The surface that this nanobody covered on its target, a CoA-transferase from Gammaproteobacteria, was a patch of largely hydrophobic strands and the loops around them, which carried several charged residues. Nothing was tested at the bench, so all structures and binding effects here are computed predictions.

The target sequence, possibly a single domain of the enzyme: MIRGGHVDLTVLGAFEVDVNGNIASWMIPGKMVKGMGGAMDLVAGAENIIVVMTHASKSGESKLLPNCTLPLTGVGCIKRVLTDLALLDIADGTFILRERAPGVSIEEIVTRTAGKLFVPG

The starting nanobody: QVQLVETGGGLVQPGGSLRLSCTASGFTFSNGMMHWVRQAPGKGLEWLSGIIDSTGATFYADSVKGRFTISRDNAKNTLYLQMNSLQPDDTAVYFCAKMVFISDYTNEFYWGQGTQVTVSS

Predicted starting complex, target first:
Amino acid sequence: MIRGGHVDLTVLGAFEVDVNGNIASWMIPGKMVKGMGGAMDLVAGAENIIVVMTHASKSGESKLLPNCTLPLTGVGCIKRVLTDLALLDIADGTFILRERAPGVSIEEIVTRTAGKLFVPG
Amino acid sequence: QVQLVETGGGLVQPGGSLRLSCTASGFTFSNGMMHWVRQAPGKGLEWLSGIIDSTGATFYADSVKGRFTISRDNAKNTLYLQMNSLQPDDTAVYFCAKMVFISDYTNEFYWGQGTQVTVSS
């Protein structure tokens, strides 16, 4: 049960996220003894929640999608994603590129992002 | 088995600085990310900063950008957070976290037990 409006988790793993802030994730808990898995599957409205994930599969398929293809673990709840290539926000049906890892071109990020991507000036 | 141990917390005056350390043990290989996260009294977890294992790229939450610096010493298996210009609002338990990318659809998370930082005159 989610405690009275508190958000207890700010860093989530994911297999997919989409432009509408949906997340598909089946985290394997590490050393966190409080069972961070299924009891922490709902996160809504928090400004500092971040999803951490690989940008693309080993075969090169984007994990940042127009729509998630896997069963959702969260709906419309994600506003920020950190990948091995970039830091991105999600707003208004689009990914927004905020920062790039060193040595990663904008073109590489565009190529590996299947969902709509806005690159600010 | 990976274990993370945070040290370096303590009491500091407003405007002061602290450097937190997070030593990882039992870890021989990793493709993933490391993070600093904090929890202020009565609040949820707040992601602060991340570093990508493969590239060393660093990322920061807006609330700490410019004041905090994440770094890593791979020879010592140690992650650092240099915190400058500390204010009472930075009072929290600070955790390090490690995400390991096992496969395209399997990740593992490891969390430390936390170290207390108190900013007070």

Residues are numbered sequentially along each chain, not by an antibody scheme. Every replacement was made in the nanobody, on the best design so far, called the template.

## Design 1: M33L/Y105N

M33 in CDR1 and Y105 in CDR3 had no assignable partners, because the starting nanobody could not be placed reliably on the target. Changing them to leucine and asparagine ranked lower. Placement remained uncertain, leaving no structural explanation.

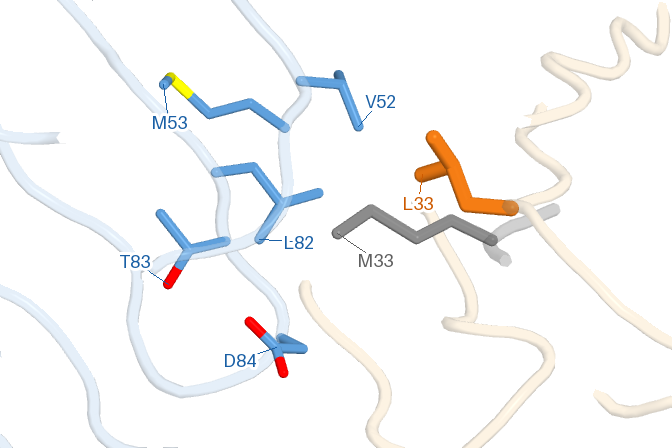
M33L near target V52, L82 and D84, with the old side chain gray, the new one orange and target residues blue. The close-ups each come from a single predicted structure, whose polar contacts are dashed; only those that persist from model to model count as bonds in the text.

## Design 2: Y105N

The same CDR3 tyrosine, its contacts unknown, became asparagine alone. This was predicted to be harmful. No dependable binding mode emerged, but the loss evidently did not require M33L.

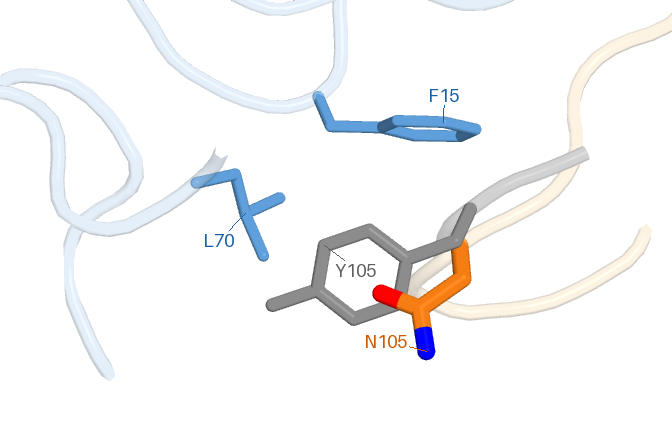
Y105N with target F15 and L70.

## Design 3: F59W/Y110W

Tryptophan replaced F59 in CDR2 and Y110 in CDR3, neither of which had defined contacts. The pair was predicted to diminish binding. With the complex still unresolved, neither larger ring could be singled out.

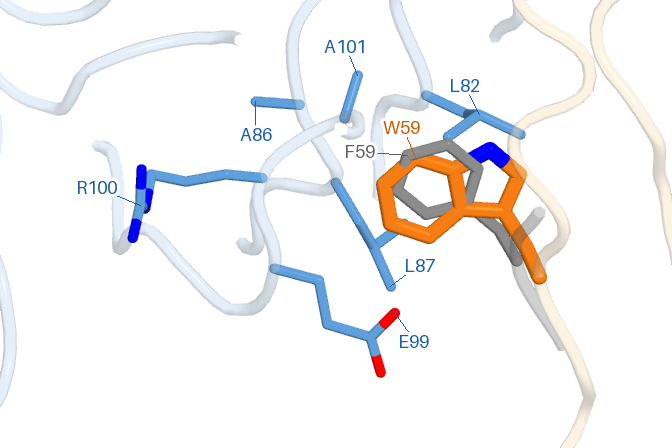
F59W near target L82, L87, E99 and A101.

## Design 4: M33T

M33 of CDR1, still without known partners, became a short, polar threonine. The design ranked about the same, and the template was kept. T33 could be placed against target V52, although that contact brought no evident advantage.

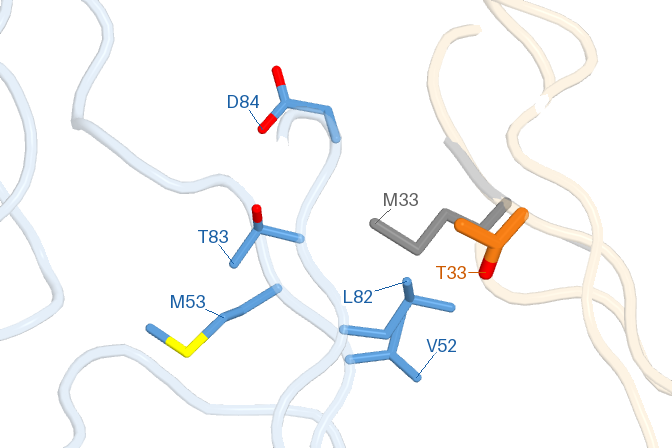
M33T with target V52, M53, L82 and D84.

## Design 5: Y105S

Serine took the place of Y105 in the unplaced CDR3. The result was expected to be a weaker binder. Its contacts were again unclear, but two small polar substitutes had now fared poorly, suggesting that the tyrosine's size or aromatic ring mattered.

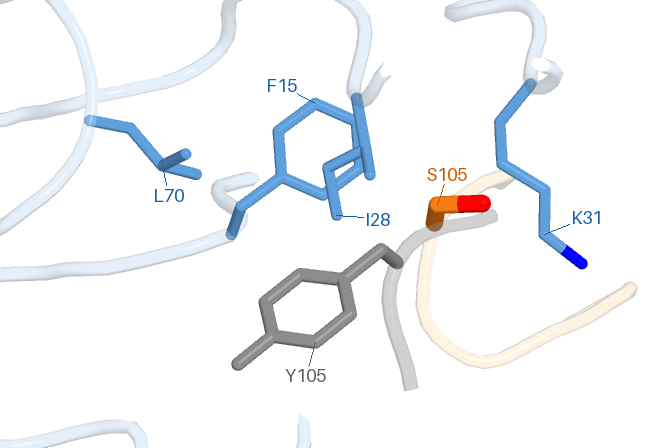
Y105S near target F15, I28, K31 and L70.

## Design 6: M99N

M99, at the start of CDR3 and with no established contacts, became asparagine. This design ranked higher and became the template. The nanobody now had a defined placement, with N99 just grazing target V52. So slight a contact hardly explained the gain; perhaps the shorter side chain let CDR3 settle.

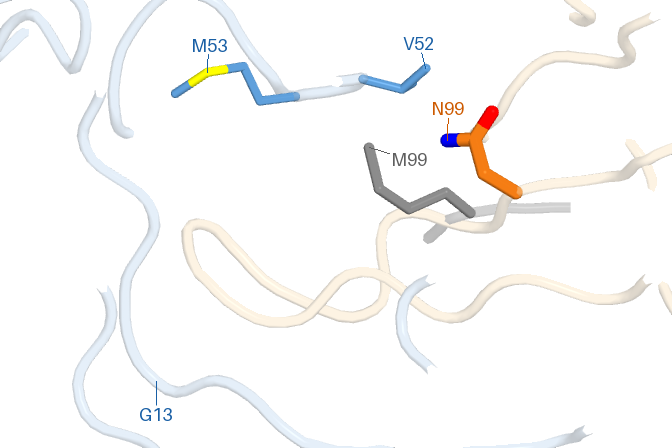
M99N with target G13, V52 and M53.

## Design 7: N107L/F109N

In CDR3, N107 had hydrogen-bonded to the backbone of target V52, while F109 lay against target M36 and V52. Replacing them with leucine and asparagine was predicted to be damaging.

The nanobody shifted: L107 met target G13, and N109 only brushed target V11. In the framework, W111 reached target V11 and E46 left target N48. Losing the hydrogen bond, the aromatic packing or both could have been responsible.

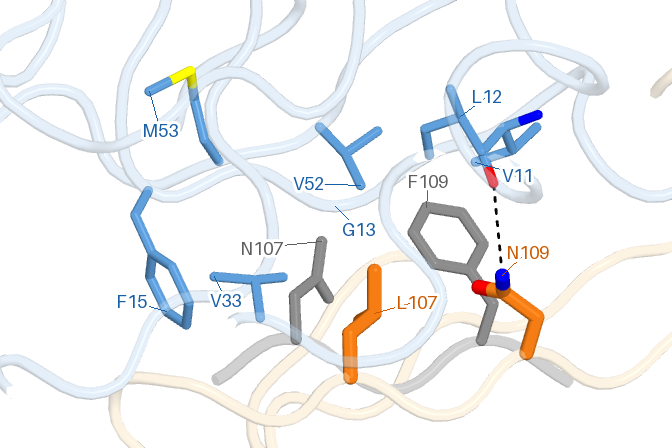
N107L/F109N near target V11, G13 and V52.

## Design 8: F59L/Y105E

F59 in CDR2, nestled among target L82, L87, E99, R100 and A101, became leucine. Y105 in CDR3, resting on target G13, A14 and W26, became glutamate. The design ranked far lower and could no longer be positioned reliably. Both rings may have served as anchors, though their contributions were not separated.

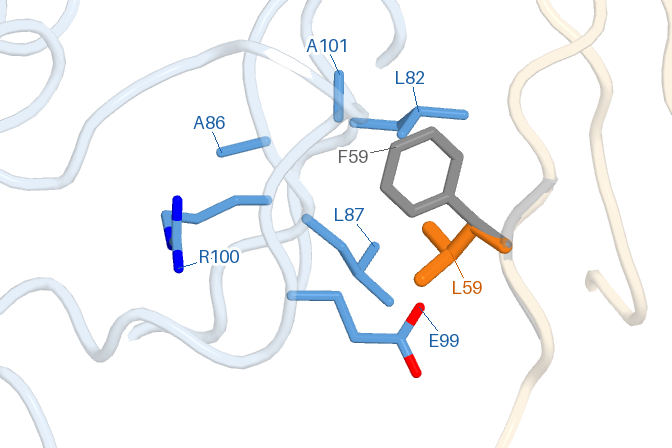
F59L laid onto the template's pose, near target L82, L87, E99 and A101.

## Design 9: M33T

The CDR1 threonine returned, now on a template where M33 touched target V52, L82, T83 and D84. This time it was predicted to diminish binding. T33 kept only the V52 contact. Methionine's reach probably became useful once the nanobody had a settled position, which would explain why the same replacement had been harmless earlier.

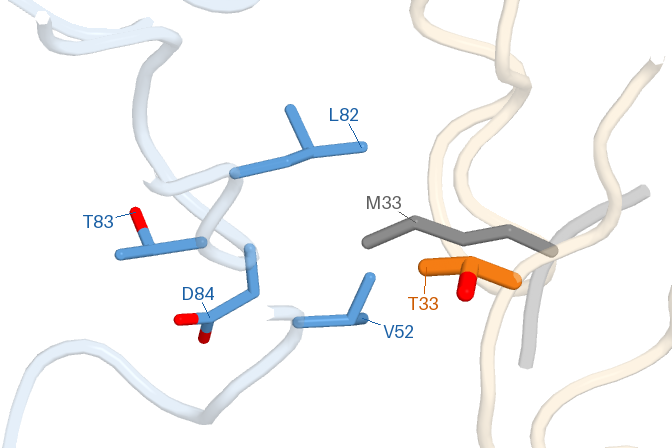
M33T beside target V52, L82, T83 and D84.

## Design 10: F101M/E108Q

Within CDR3, methionine replaced F101, which covered target V52, M53 and T54, and glutamine replaced E108, which sat near the like-charged target D8. A much weaker binder was expected, and no trustworthy placement remained. Any relief of charge repulsion may have been outweighed by losing the rigid ring, but neither replacement was tried alone.

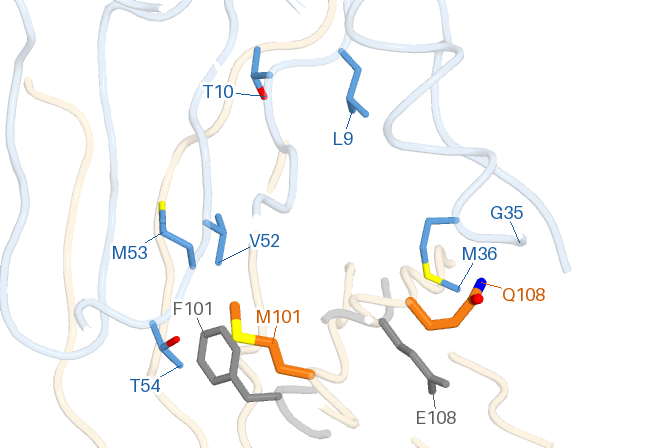
F101M/E108Q near target T10, M36, V52, M53 and T54.

## Design 11: N99M/F109Y

N99, in glancing contact with target V52, reverted to methionine, while F109, against target M36 and V52, gained a hydroxyl. This CDR3 pair was predicted to be very damaging. The binding mode became uncertain again, as it had been before M99N, although the tyrosine may also have contributed.

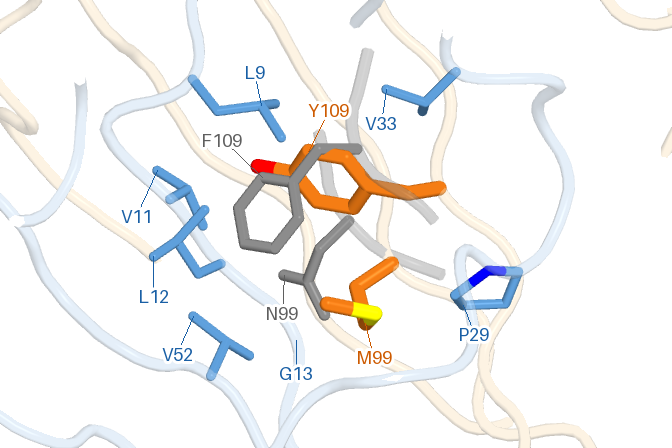
N99M/F109Y with target V11, L12, G13 and V52.

## Design 12: I52V/F101W

The nanobody's I52 in CDR2, touching target D84, was trimmed to valine, and F101 in CDR3, over target V52, M53 and T54, grew to tryptophan. Together they were predicted to boost binding, and both were carried forward.

The valine stayed on D84 and W101 lay on M53 and T54 as the nanobody moved. Its F59 gained target L85, and its Y60 backbone hydrogen-bonded to target E99. Meanwhile M33 lost target V52 and T83, and A57 lost target P102. The benefit may have come from this overall reseating.

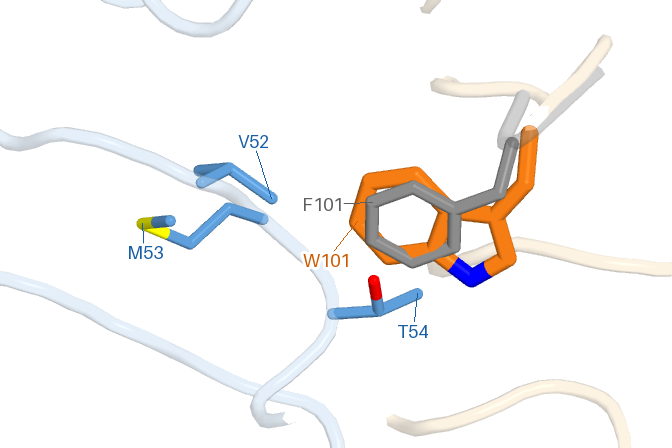
F101W with target V52, M53 and T54.

## Design 13: T106E/F109Y

In CDR3, T106 had no persistent partner and F109 leaned on target V52. With glutamate and tyrosine there, the design ranked lower.

E106 touched target K34, and Y109 lay against target V11 and hydrogen-bonded to its backbone. A shift also brought nanobody L45 to target I2 and N48, and Y105 to target I28. These added contacts did not explain the drop, though stripping water from new polar groups can be costly.

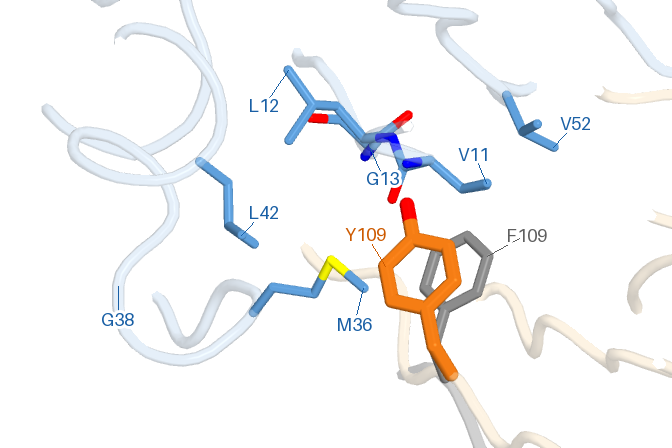
F109Y near target V11, L12, M36 and V52.

## Design 14: S103G/Y110E

Neither S103 nor Y110 in CDR3 had a lasting hold on the target. Changing them to glycine and glutamate was predicted to be advantageous, and this became the template.

G103 skimmed target K58, and E110 found no regular partner. The nanobody shifted, however, so that T106 met target G13 and hydrogen-bonded to the backbone of target V52, a bond that N107 gave up. Glycine's flexibility might have allowed this, but E110 could also have played a part.

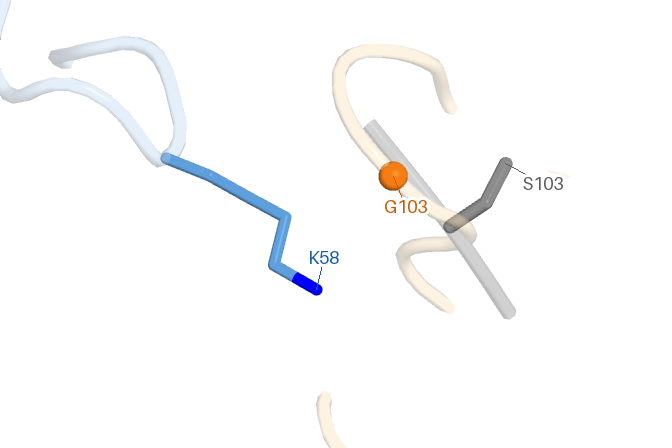
S103G beside target K58.

## Design 15: G103R

The new CDR3 glycine, at the fringe of target K58, became arginine. This was predicted to be harmful. R103 made no more contact than glycine had, although nanobody E108 gained a salt bridge to target K34. A bulky positive residue beside a lysine, or reduced backbone freedom, plausibly accounted for the loss.

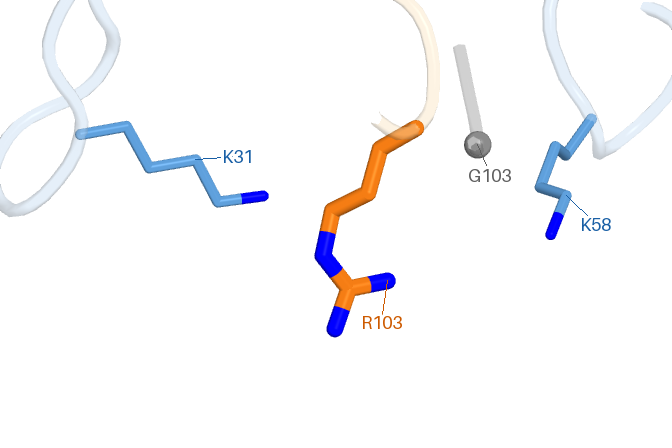
G103R with target K31 and K58.

## Design 16: V52L/N107G

The nanobody's V52 in CDR2, against target D84, became leucine, and N107 in CDR3, now without a stable partner, became glycine. The design ranked higher, and both replacements were kept.

L52 still touched D84, and G107 had no consistent contact. Nanobody Y105 gained target K34, while F59 lost target E99. A better-fitting leucine or a more pliable CDR3 could each have helped.

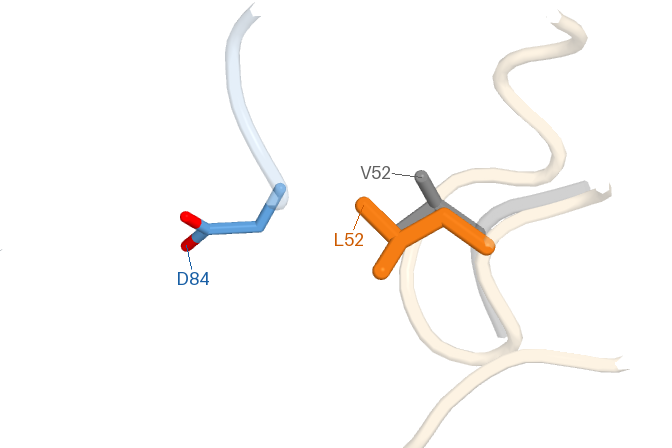
Nanobody V52L beside target D84.

## The final design and its interface

Design 16 was the best overall and ranked far higher than the start, carrying I52L/M99N/F101W/S103G/N107G/Y110E. Its interface was modelled with confidence.

Its sequence: QVQLVETGGGLVQPGGSLRLSCTASGFTFSNGMMHWVRQAPGKGLEWLSGILDSTGATFYADSVKGRFTISRDNAKNTLYLQMNSLQPDDTAVYFCAKNVWIGDYTGEFEWGQGTQVTVSS

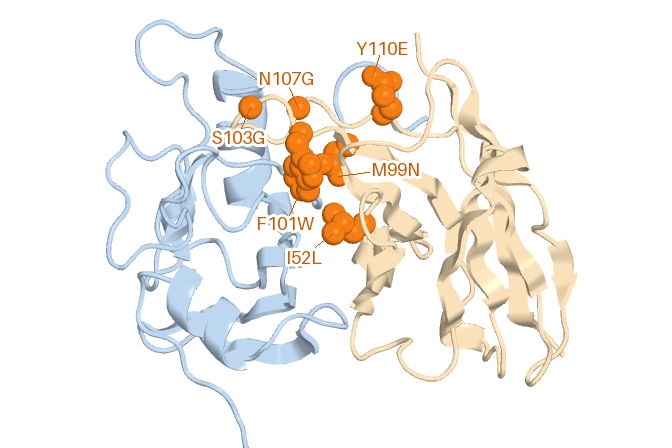
The final complex, with the target pale blue, the nanobody pale orange and side chains that differ from the start as orange spheres.

The predictions favored large hydrophobic side chains over the target's strands and adjoining loops. Nanobody M33, W47 and F59 gathered around target L82, with L52 nearby on target D84. W101 covered target V52 to T54, and F109 spanned target V11, L12 and V52.

Polar contacts complemented this core. Nanobody T106 hydrogen-bonded to the target backbone at A14 and V52, D104 at K58, and Y105 at K34, while also lying against target F15. Salt bridges joined nanobody E108 to target K34 and nanobody K65 to target E99. The preferred CDR3 also had compact residues where it made little contact: asparagine at 99, glycine at 103 and, less certainly, glycine at 107.

The predictions disfavored small polar residues at 105, methionine at 99, arginine at 103 and, once the nanobody was seated, threonine at 33. Designs that removed the ring at 59 or 101, or altered F109, also ranked lower, though always alongside a second replacement. Overall, they favored keeping the aromatic side chains while giving CDR3 room to fit against the target's backbone.